User: The target is glutamine-hydrolyzing asparagine synthase, possibly just one domain of it: MRKFELENVKCNNCANLVKNALRDDFGEVEVDVENKTIVLDVKNKEKLLFETLKDIGFPIIKEI

The starting design is a 91-residue minibinder: SEQEEIAMLWARLNAKVREYIRIKQRIERAIESGEAGSEDLSRLKAQLTTAFEQAIAVLDKLIPFLPDAISVKEGLQRFFRSTVALVARNQ

In silico complex, binder last:
């Protein structure tokens, strides 16, 4: 399990959009709106993760 | 009510964003395989364009209530431009 800080995650609807965008490739992910973080198993698909989040407007800022 | 309309718009946006991502993945796989013809890429580009336009239409209805959705719109626009350019380079 790895943890990342995301830009622009400000509400539960944003968190749901992130979860739904990632579900097919990464399964159920944990999104924390207050801390603007995501926790998931990257499954050796780091590039897909970063590109998908960037493409929907919630790019990864850093790994925590 | 306004809250119900916003919730419906968010549900609709989620569905369109997932569809849009799936179409991009199909385009990338088709290009990687080297077996996609120009007609197949044009069809996938048309599907991507439709999904993009539908997502943008939903976002434009959401933004007055939730200005933070602007970041989603900007991301999808950047994504769309880069994917269309990728298709053009492989036709």
């Amino acid at each position: 399990m790895r943890k990342f800080e995301l830009e622009n995650v400000k509400c539960n609807n944003c968190a749901n959009l992130v979860k739904n965008a990632l579900r097919d490739d990464f399964g159920e992910v944990e999104v924390d709106v207050e801390n603007k973080t995501i926790v998931l198993d990257v499954k050796n698909k780091e590039k897909l993760l970063f590109e998908t989040l960037k493409d929907i407007g919630f790019p990864i800022i850093k790994e925590i | 009510s306004e809250q119900e309309e916003i919730a419906m718009l968010w549900a609709r946006l989620n569905a369109k964003v997932r569809e849009y991502i799936r179409i991009k993945q199909r385009i990338e796989r088709a290009i990687e395989s080297g077996e996609a013809g120009s007609e197949d890429l044009s069809r996938l580009k048309a599907q991507l364009t439709t999904a993009f336009e539908q997502a943008i239409a939903v976002l434009d209805k959401l933004i007055p209530f939730l200005p933070d959705a602007i970041s989603v719109k900007e991301g999808l626009q950047r994504f769309f431009r880069s994917t269309v350019a990728l298709v053009a380079r492989n036709q």

How does it sit on the target?

Advisor: All complexes here are modelled, so every binding outcome is a prediction rather than a measurement. The binder uses its first and third helices. On helix 1, Trp10, Leu13, Asn14 and Val17 gather around target Leu17, while binder Ile21 rests against target Ala21, Thr52 and Ile56. Binder Arg18 and Lys24 form salt bridges with target Asp24 and Asp55, respectively.

On the binder's helix 3, Asp68 pairs with target Lys10, Ser71 meets target Asn8, and Val72 lies against target Phe58. Binder Phe79 touches target Asp55, whose backbone hydrogen-bonds to that of binder Leu76.

User: Each trial is compared with the parent, the best design so far. What does the binder substitution p.Trp10Leu do?

Advisor: It underperforms badly in silico. The parent's tryptophan lies against target Asn13 and Leu17, whereas the leucine variant has no reliable bound arrangement. Leucine is hydrophobic too, but probably cannot replace the broad surface of the indole ring.

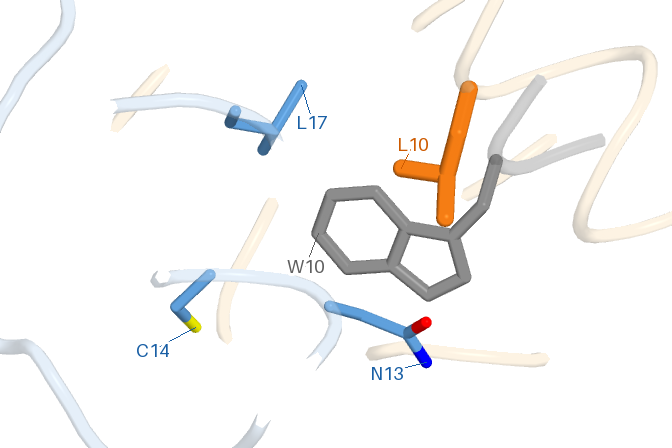
Binder p.Trp10Leu near target Asn13, Cys14 and Leu17, with the old side chain gray, the new one orange and target residues blue. These views use one predicted model apiece and draw its polar contacts as dashes; the text goes by what most predictions agree on, which may be fewer bonds.

User: And p.Trp10His?

Advisor: By the model, this variant is far less likely to bind, and it cannot be placed with confidence either. Histidine keeps an aromatic ring but is smaller and more polar, suggesting that the patch at target Asn13 and Leu17 needs a large hydrophobic partner. Binder Trp10 stays.

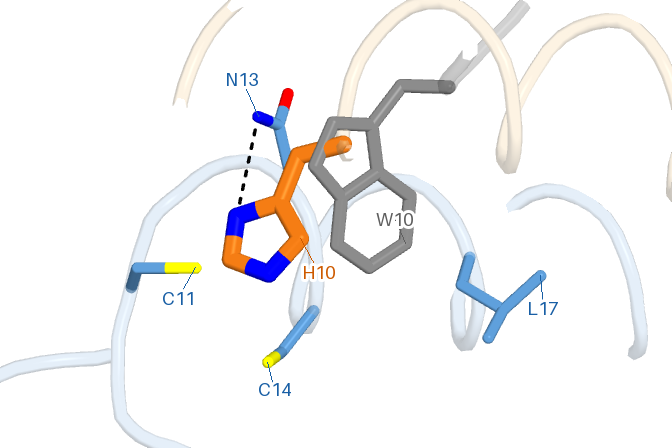
Binder p.Trp10His beside target Cys11, Asn13, Cys14 and Leu17.

User: What about p.Ala69Phe, on helix 3?

Advisor: It outperforms the parent in silico and is carried forward. Alanine has no consistent contact, while phenylalanine reaches target Asn13 and Cys14, plausibly filling unused space. Other new contacts may contribute: binder Trp10 meets target Asn16, binder Leu66 meets target Asn13, and binder Glu32 forms a salt bridge with target Lys47.

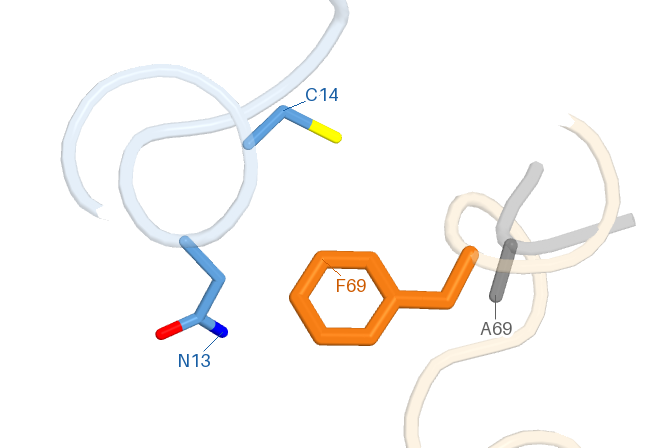
Binder p.Ala69Phe with target Asn13 and Cys14.

User: How does p.Ser71Pro fare?

Advisor: The design is far more likely to bind, by the model, and becomes the parent. Proline keeps serine's contact with target Asn8 and adds target Gly57, although binder Leu66 leaves target Asn13. Proline often disrupts helices, but here on helix 3 its compact ring seems to fit against the target's loops.

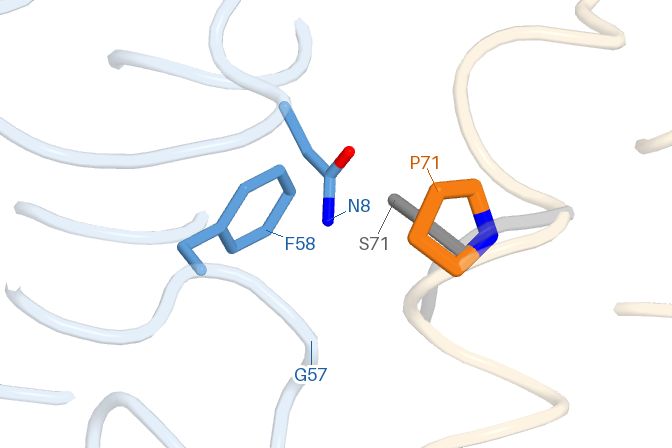
Binder p.Ser71Pro near target Asn8, Gly57 and Phe58.

User: What happens with p.Asn14Met, on helix 1?

Advisor: It underperforms by a wide margin in silico. Asparagine touches target Asn20 and hydrogen-bonds to it. Methionine contacts target Leu17 and Asn20, and binder Trp10 also picks up target Leu17, but the hydrogen bond is gone. The extra packing apparently cannot repay that loss.

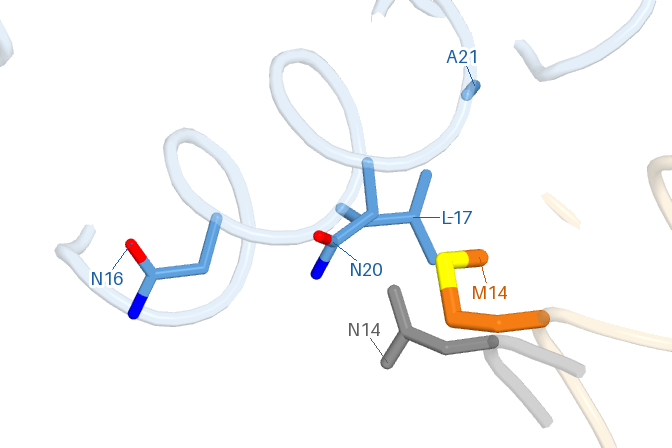
Binder p.Asn14Met among target Asn16, Leu17, Asn20 and Ala21.

User: And p.Arg22Lys, further along that helix?

Advisor: It performs about as well as the parent in silico. Both side chains are positive and form a salt bridge with target Asp24, so the chemistry changes little. Arginine is retained.

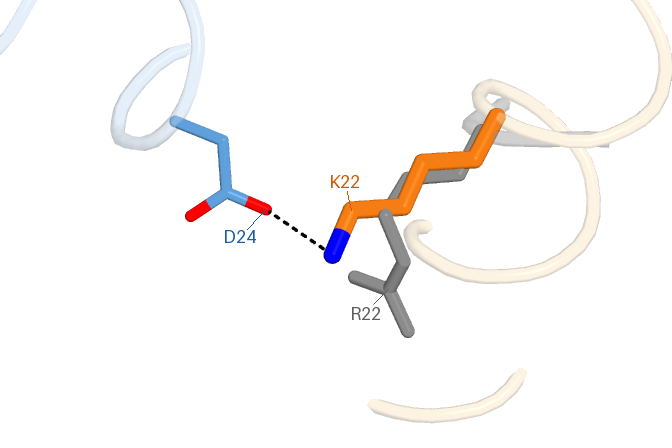
Binder p.Arg22Lys beside target Asp24.

User: What does p.Val17Arg do?

Advisor: Binding becomes much less likely, by the model. Valine only grazes target Leu17, Ala21 and Ile56, yet with arginine no dependable complex emerges. A long, charged side chain probably cannot fit into these hydrophobic surroundings, so light contact need not mean spare room.

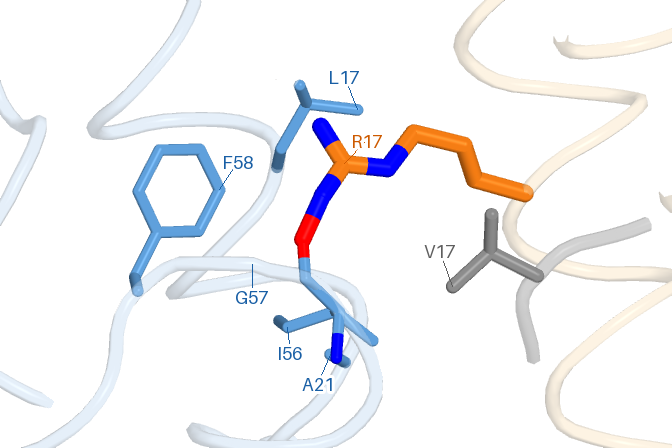
Binder p.Val17Arg among target Leu17, Ala21, Ile56, Gly57 and Phe58.

User: How about p.Glu32Asp?

Advisor: The variant is about level with the parent in silico and is not adopted. In the parent, this helix 1 glutamate only brushes target Lys47, and the shorter aspartate makes no lasting contact. That charge pair appears to contribute little.

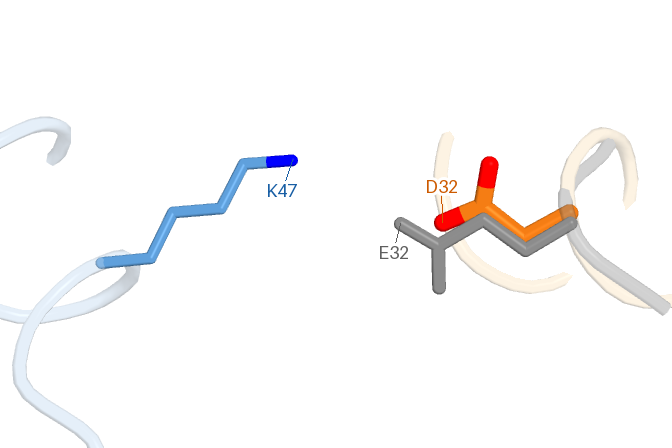
Binder p.Glu32Asp with target Lys47.

User: What comes of p.Asn14Phe?

Advisor: It is far less likely to bind, by the model. The ring lies against target Asn16, Leu17 and Asn20 but gives up the hydrogen bond to the last of these, and binder Trp10 loses target Asn16. Together with the methionine trial, this suggests that the polar interaction matters more here than added hydrophobic surface.

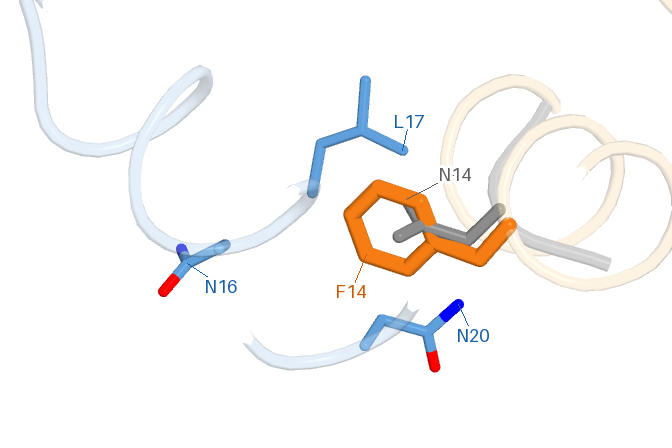
Binder p.Asn14Phe near target Asn16, Leu17 and Asn20.

User: And p.Gly75Trp, on helix 3?

Advisor: In silico, it underperforms severely. Glycine sits just within reach of target Lys54, Asp55 and Gly57, and the tryptophan variant has no trustworthy placement. The helix likely passes too close to the target to accommodate a bulky ring.

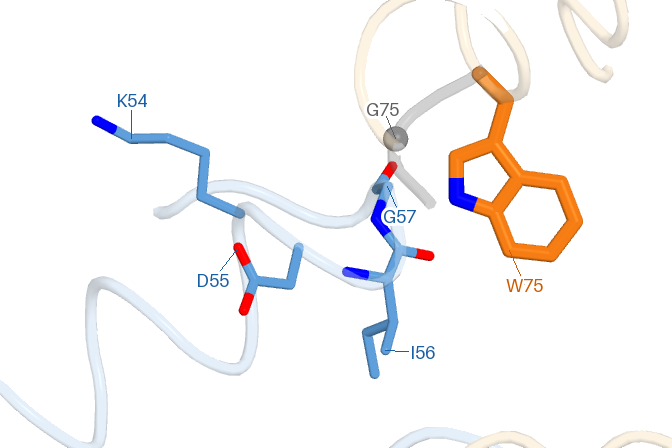
Binder p.Gly75Trp laid onto the parent's pose, with target Lys54, Asp55, Ile56 and Gly57.

User: What is the effect of p.Phe79Ser?

Advisor: It strongly outperforms the parent in silico and is kept. Phenylalanine on helix 3 rests against target Lys54 and Asp55. Serine gives up the lysine contact but still touches the aspartate and now hydrogen-bonds to it. A small hydroxyl side chain seems to suit this charged surface better than a large nonpolar ring.

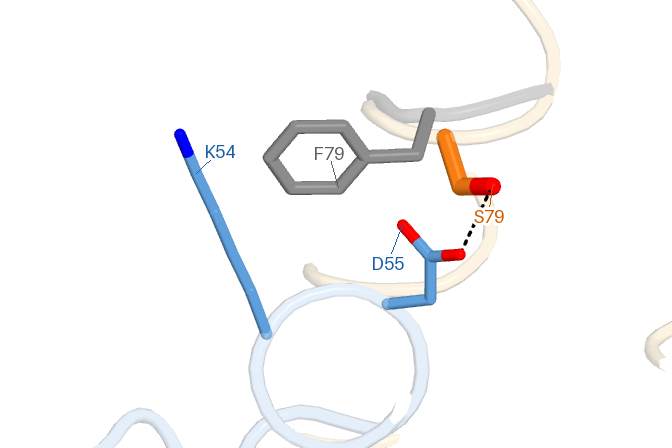
Binder p.Phe79Ser beside target Lys54 and Asp55.

User: How does p.Asp68Glu compare?

Advisor: By the model, binding is about as likely as before. Aspartate contacts target Lys10, while the longer glutamate meets target Cys11 and Cys14 instead. The trade looks even, and the parent keeps Asp68.

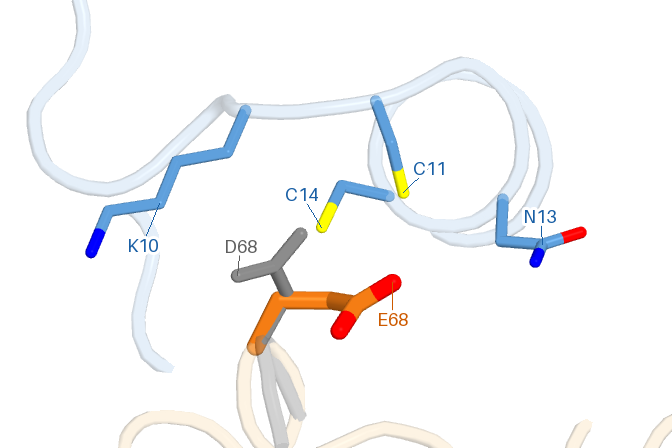
Binder p.Asp68Glu near target Lys10, Cys11, Asn13 and Cys14.

User: What about p.Ser79Tyr?

Advisor: It underperforms in silico, so serine stays. Tyrosine lies against target Lys54 and Asp55, as phenylalanine does, without serine's hydrogen bond. Binder Leu13 also loses target Leu17. Tyrosine has a hydroxyl too, but its ring probably carries that group too far out to serve the same role.

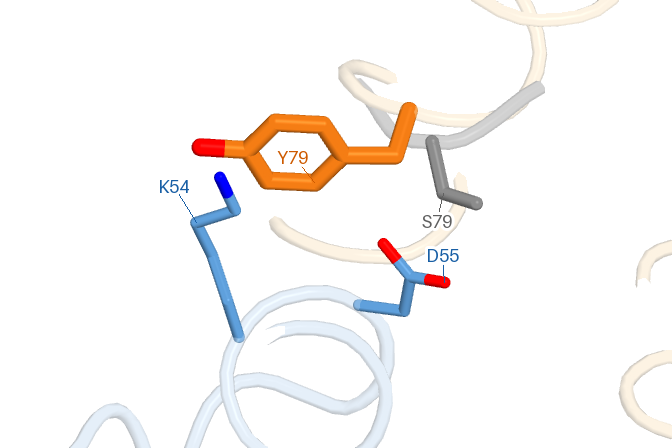
Binder p.Ser79Tyr with target Lys54 and Asp55.

User: What happens with p.Arg22Glu?

Advisor: It roughly matches the parent in silico and is not carried forward. In this parent, arginine forms salt bridges with target Asp24 and Asp25, whereas glutamate has no stable partner on the target. Reversing the charge beside an acidic patch might be expected to hurt, and the contacts do not explain why it is tolerated.

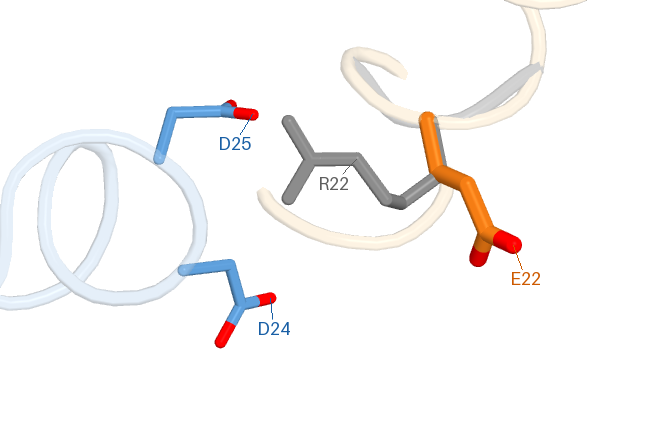
Binder p.Arg22Glu beside target Asp24 and Asp25.

User: How does p.Gly75Glu turn out?

Advisor: The design is much less likely to bind, by the model. Where glycine skims target Lys54, Asp55 and Gly57, glutamate presses against target Gly57. Meanwhile, binder Pro71 loses target Gly57 and binder Leu13 loses target Leu17. Since both tryptophan and glutamate fare poorly here, crowding is a likelier common cause than charge.

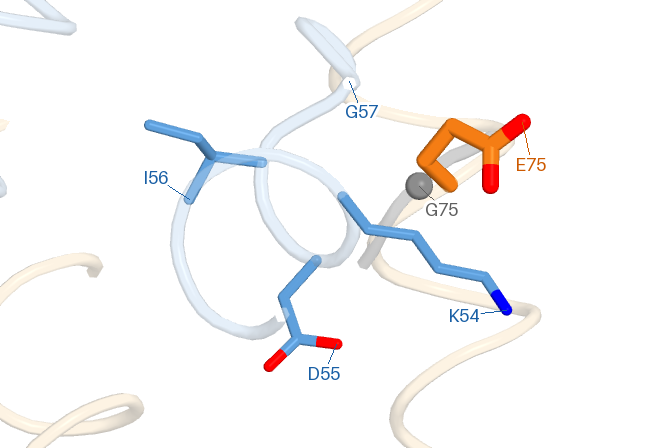
Binder p.Gly75Glu near target Lys54, Asp55, Ile56 and Gly57.

User: And p.Gly37Ser, in a loop of the binder?

Advisor: The likelihood of binding is essentially unchanged, by the model. Neither residue makes regular contact with the target, which fits a position outside the interface. Glycine remains.

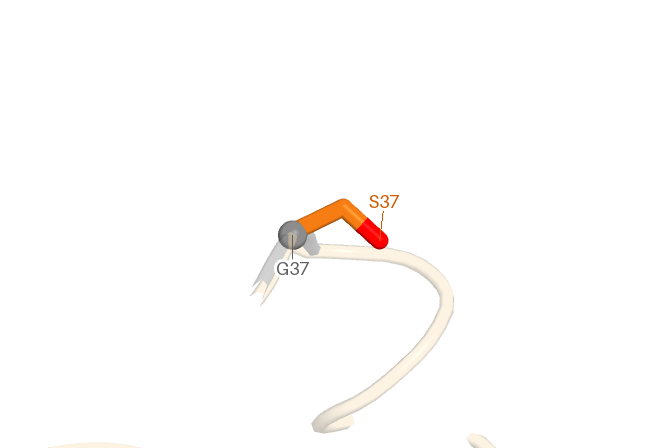
Binder p.Gly37Ser, with no target residue close enough to draw.

User: What does p.Gln25Arg do?

Advisor: It is roughly on a par with the parent in silico, so glutamine stays. Both residues reach from helix 1 to target Leu48. Arginine lacks glutamine's hydrogen bond to target Asp25, while binder Trp10 gains one to the backbone of target Asn13, and the changes may offset each other.

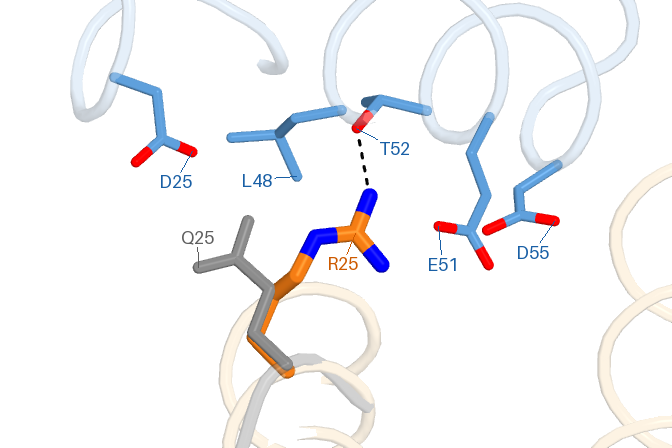
Binder p.Gln25Arg among target Asp25, Leu48, Glu51, Thr52 and Asp55.

User: Which design ranks highest overall?

Advisor: The one combining p.Ala69Phe, p.Ser71Pro and p.Phe79Ser, all on helix 3. It far outperforms the starting design in silico, and its interface is predicted with confidence.

Its sequence is: SEQEEIAMLWARLNAKVREYIRIKQRIERAIESGEAGSEDLSRLKAQLTTAFEQAIAVLDKLIPFLPDFIPVKEGLQRSFRSTVALVARNQ

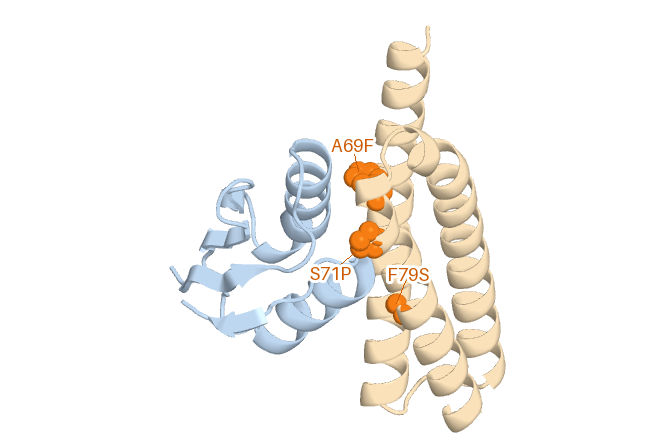
The whole final complex, with the target pale blue, the binder pale orange and the side chains that differ from the start as orange spheres.

User: So what does this target want from a binder?

Advisor: On the binder's helix 1, the predictions favor the large ring of Trp10 against target Asn13, Asn16 and Leu17, the hydrogen-bonding amide of Asn14 at target Asn20, and a small hydrophobic residue such as valine at position 17. On helix 3, they favor aromatic Phe69 against target Asn13 and Cys14, compact Pro71 at target Asn8 and Gly57, glycine at position 75, and the short hydroxyl side chain of Ser79 for a hydrogen bond to target Asp55.

Binder Leu13, Ile21 and Val72 add hydrophobic packing, while binder Lys24 and Leu76 engage target Asp55 through a salt bridge and a backbone hydrogen bond, respectively, though no trial tests their importance. Binder positions 22, 25, 32, 37 and 68 tolerate the substitutions tried.

The predictions argue against shrinking binder Trp10, trading the hydrogen bond at position 14 for hydrophobic bulk, putting a long charged residue at 17, adding a sizeable side chain at 75, or placing an aromatic ring at 79.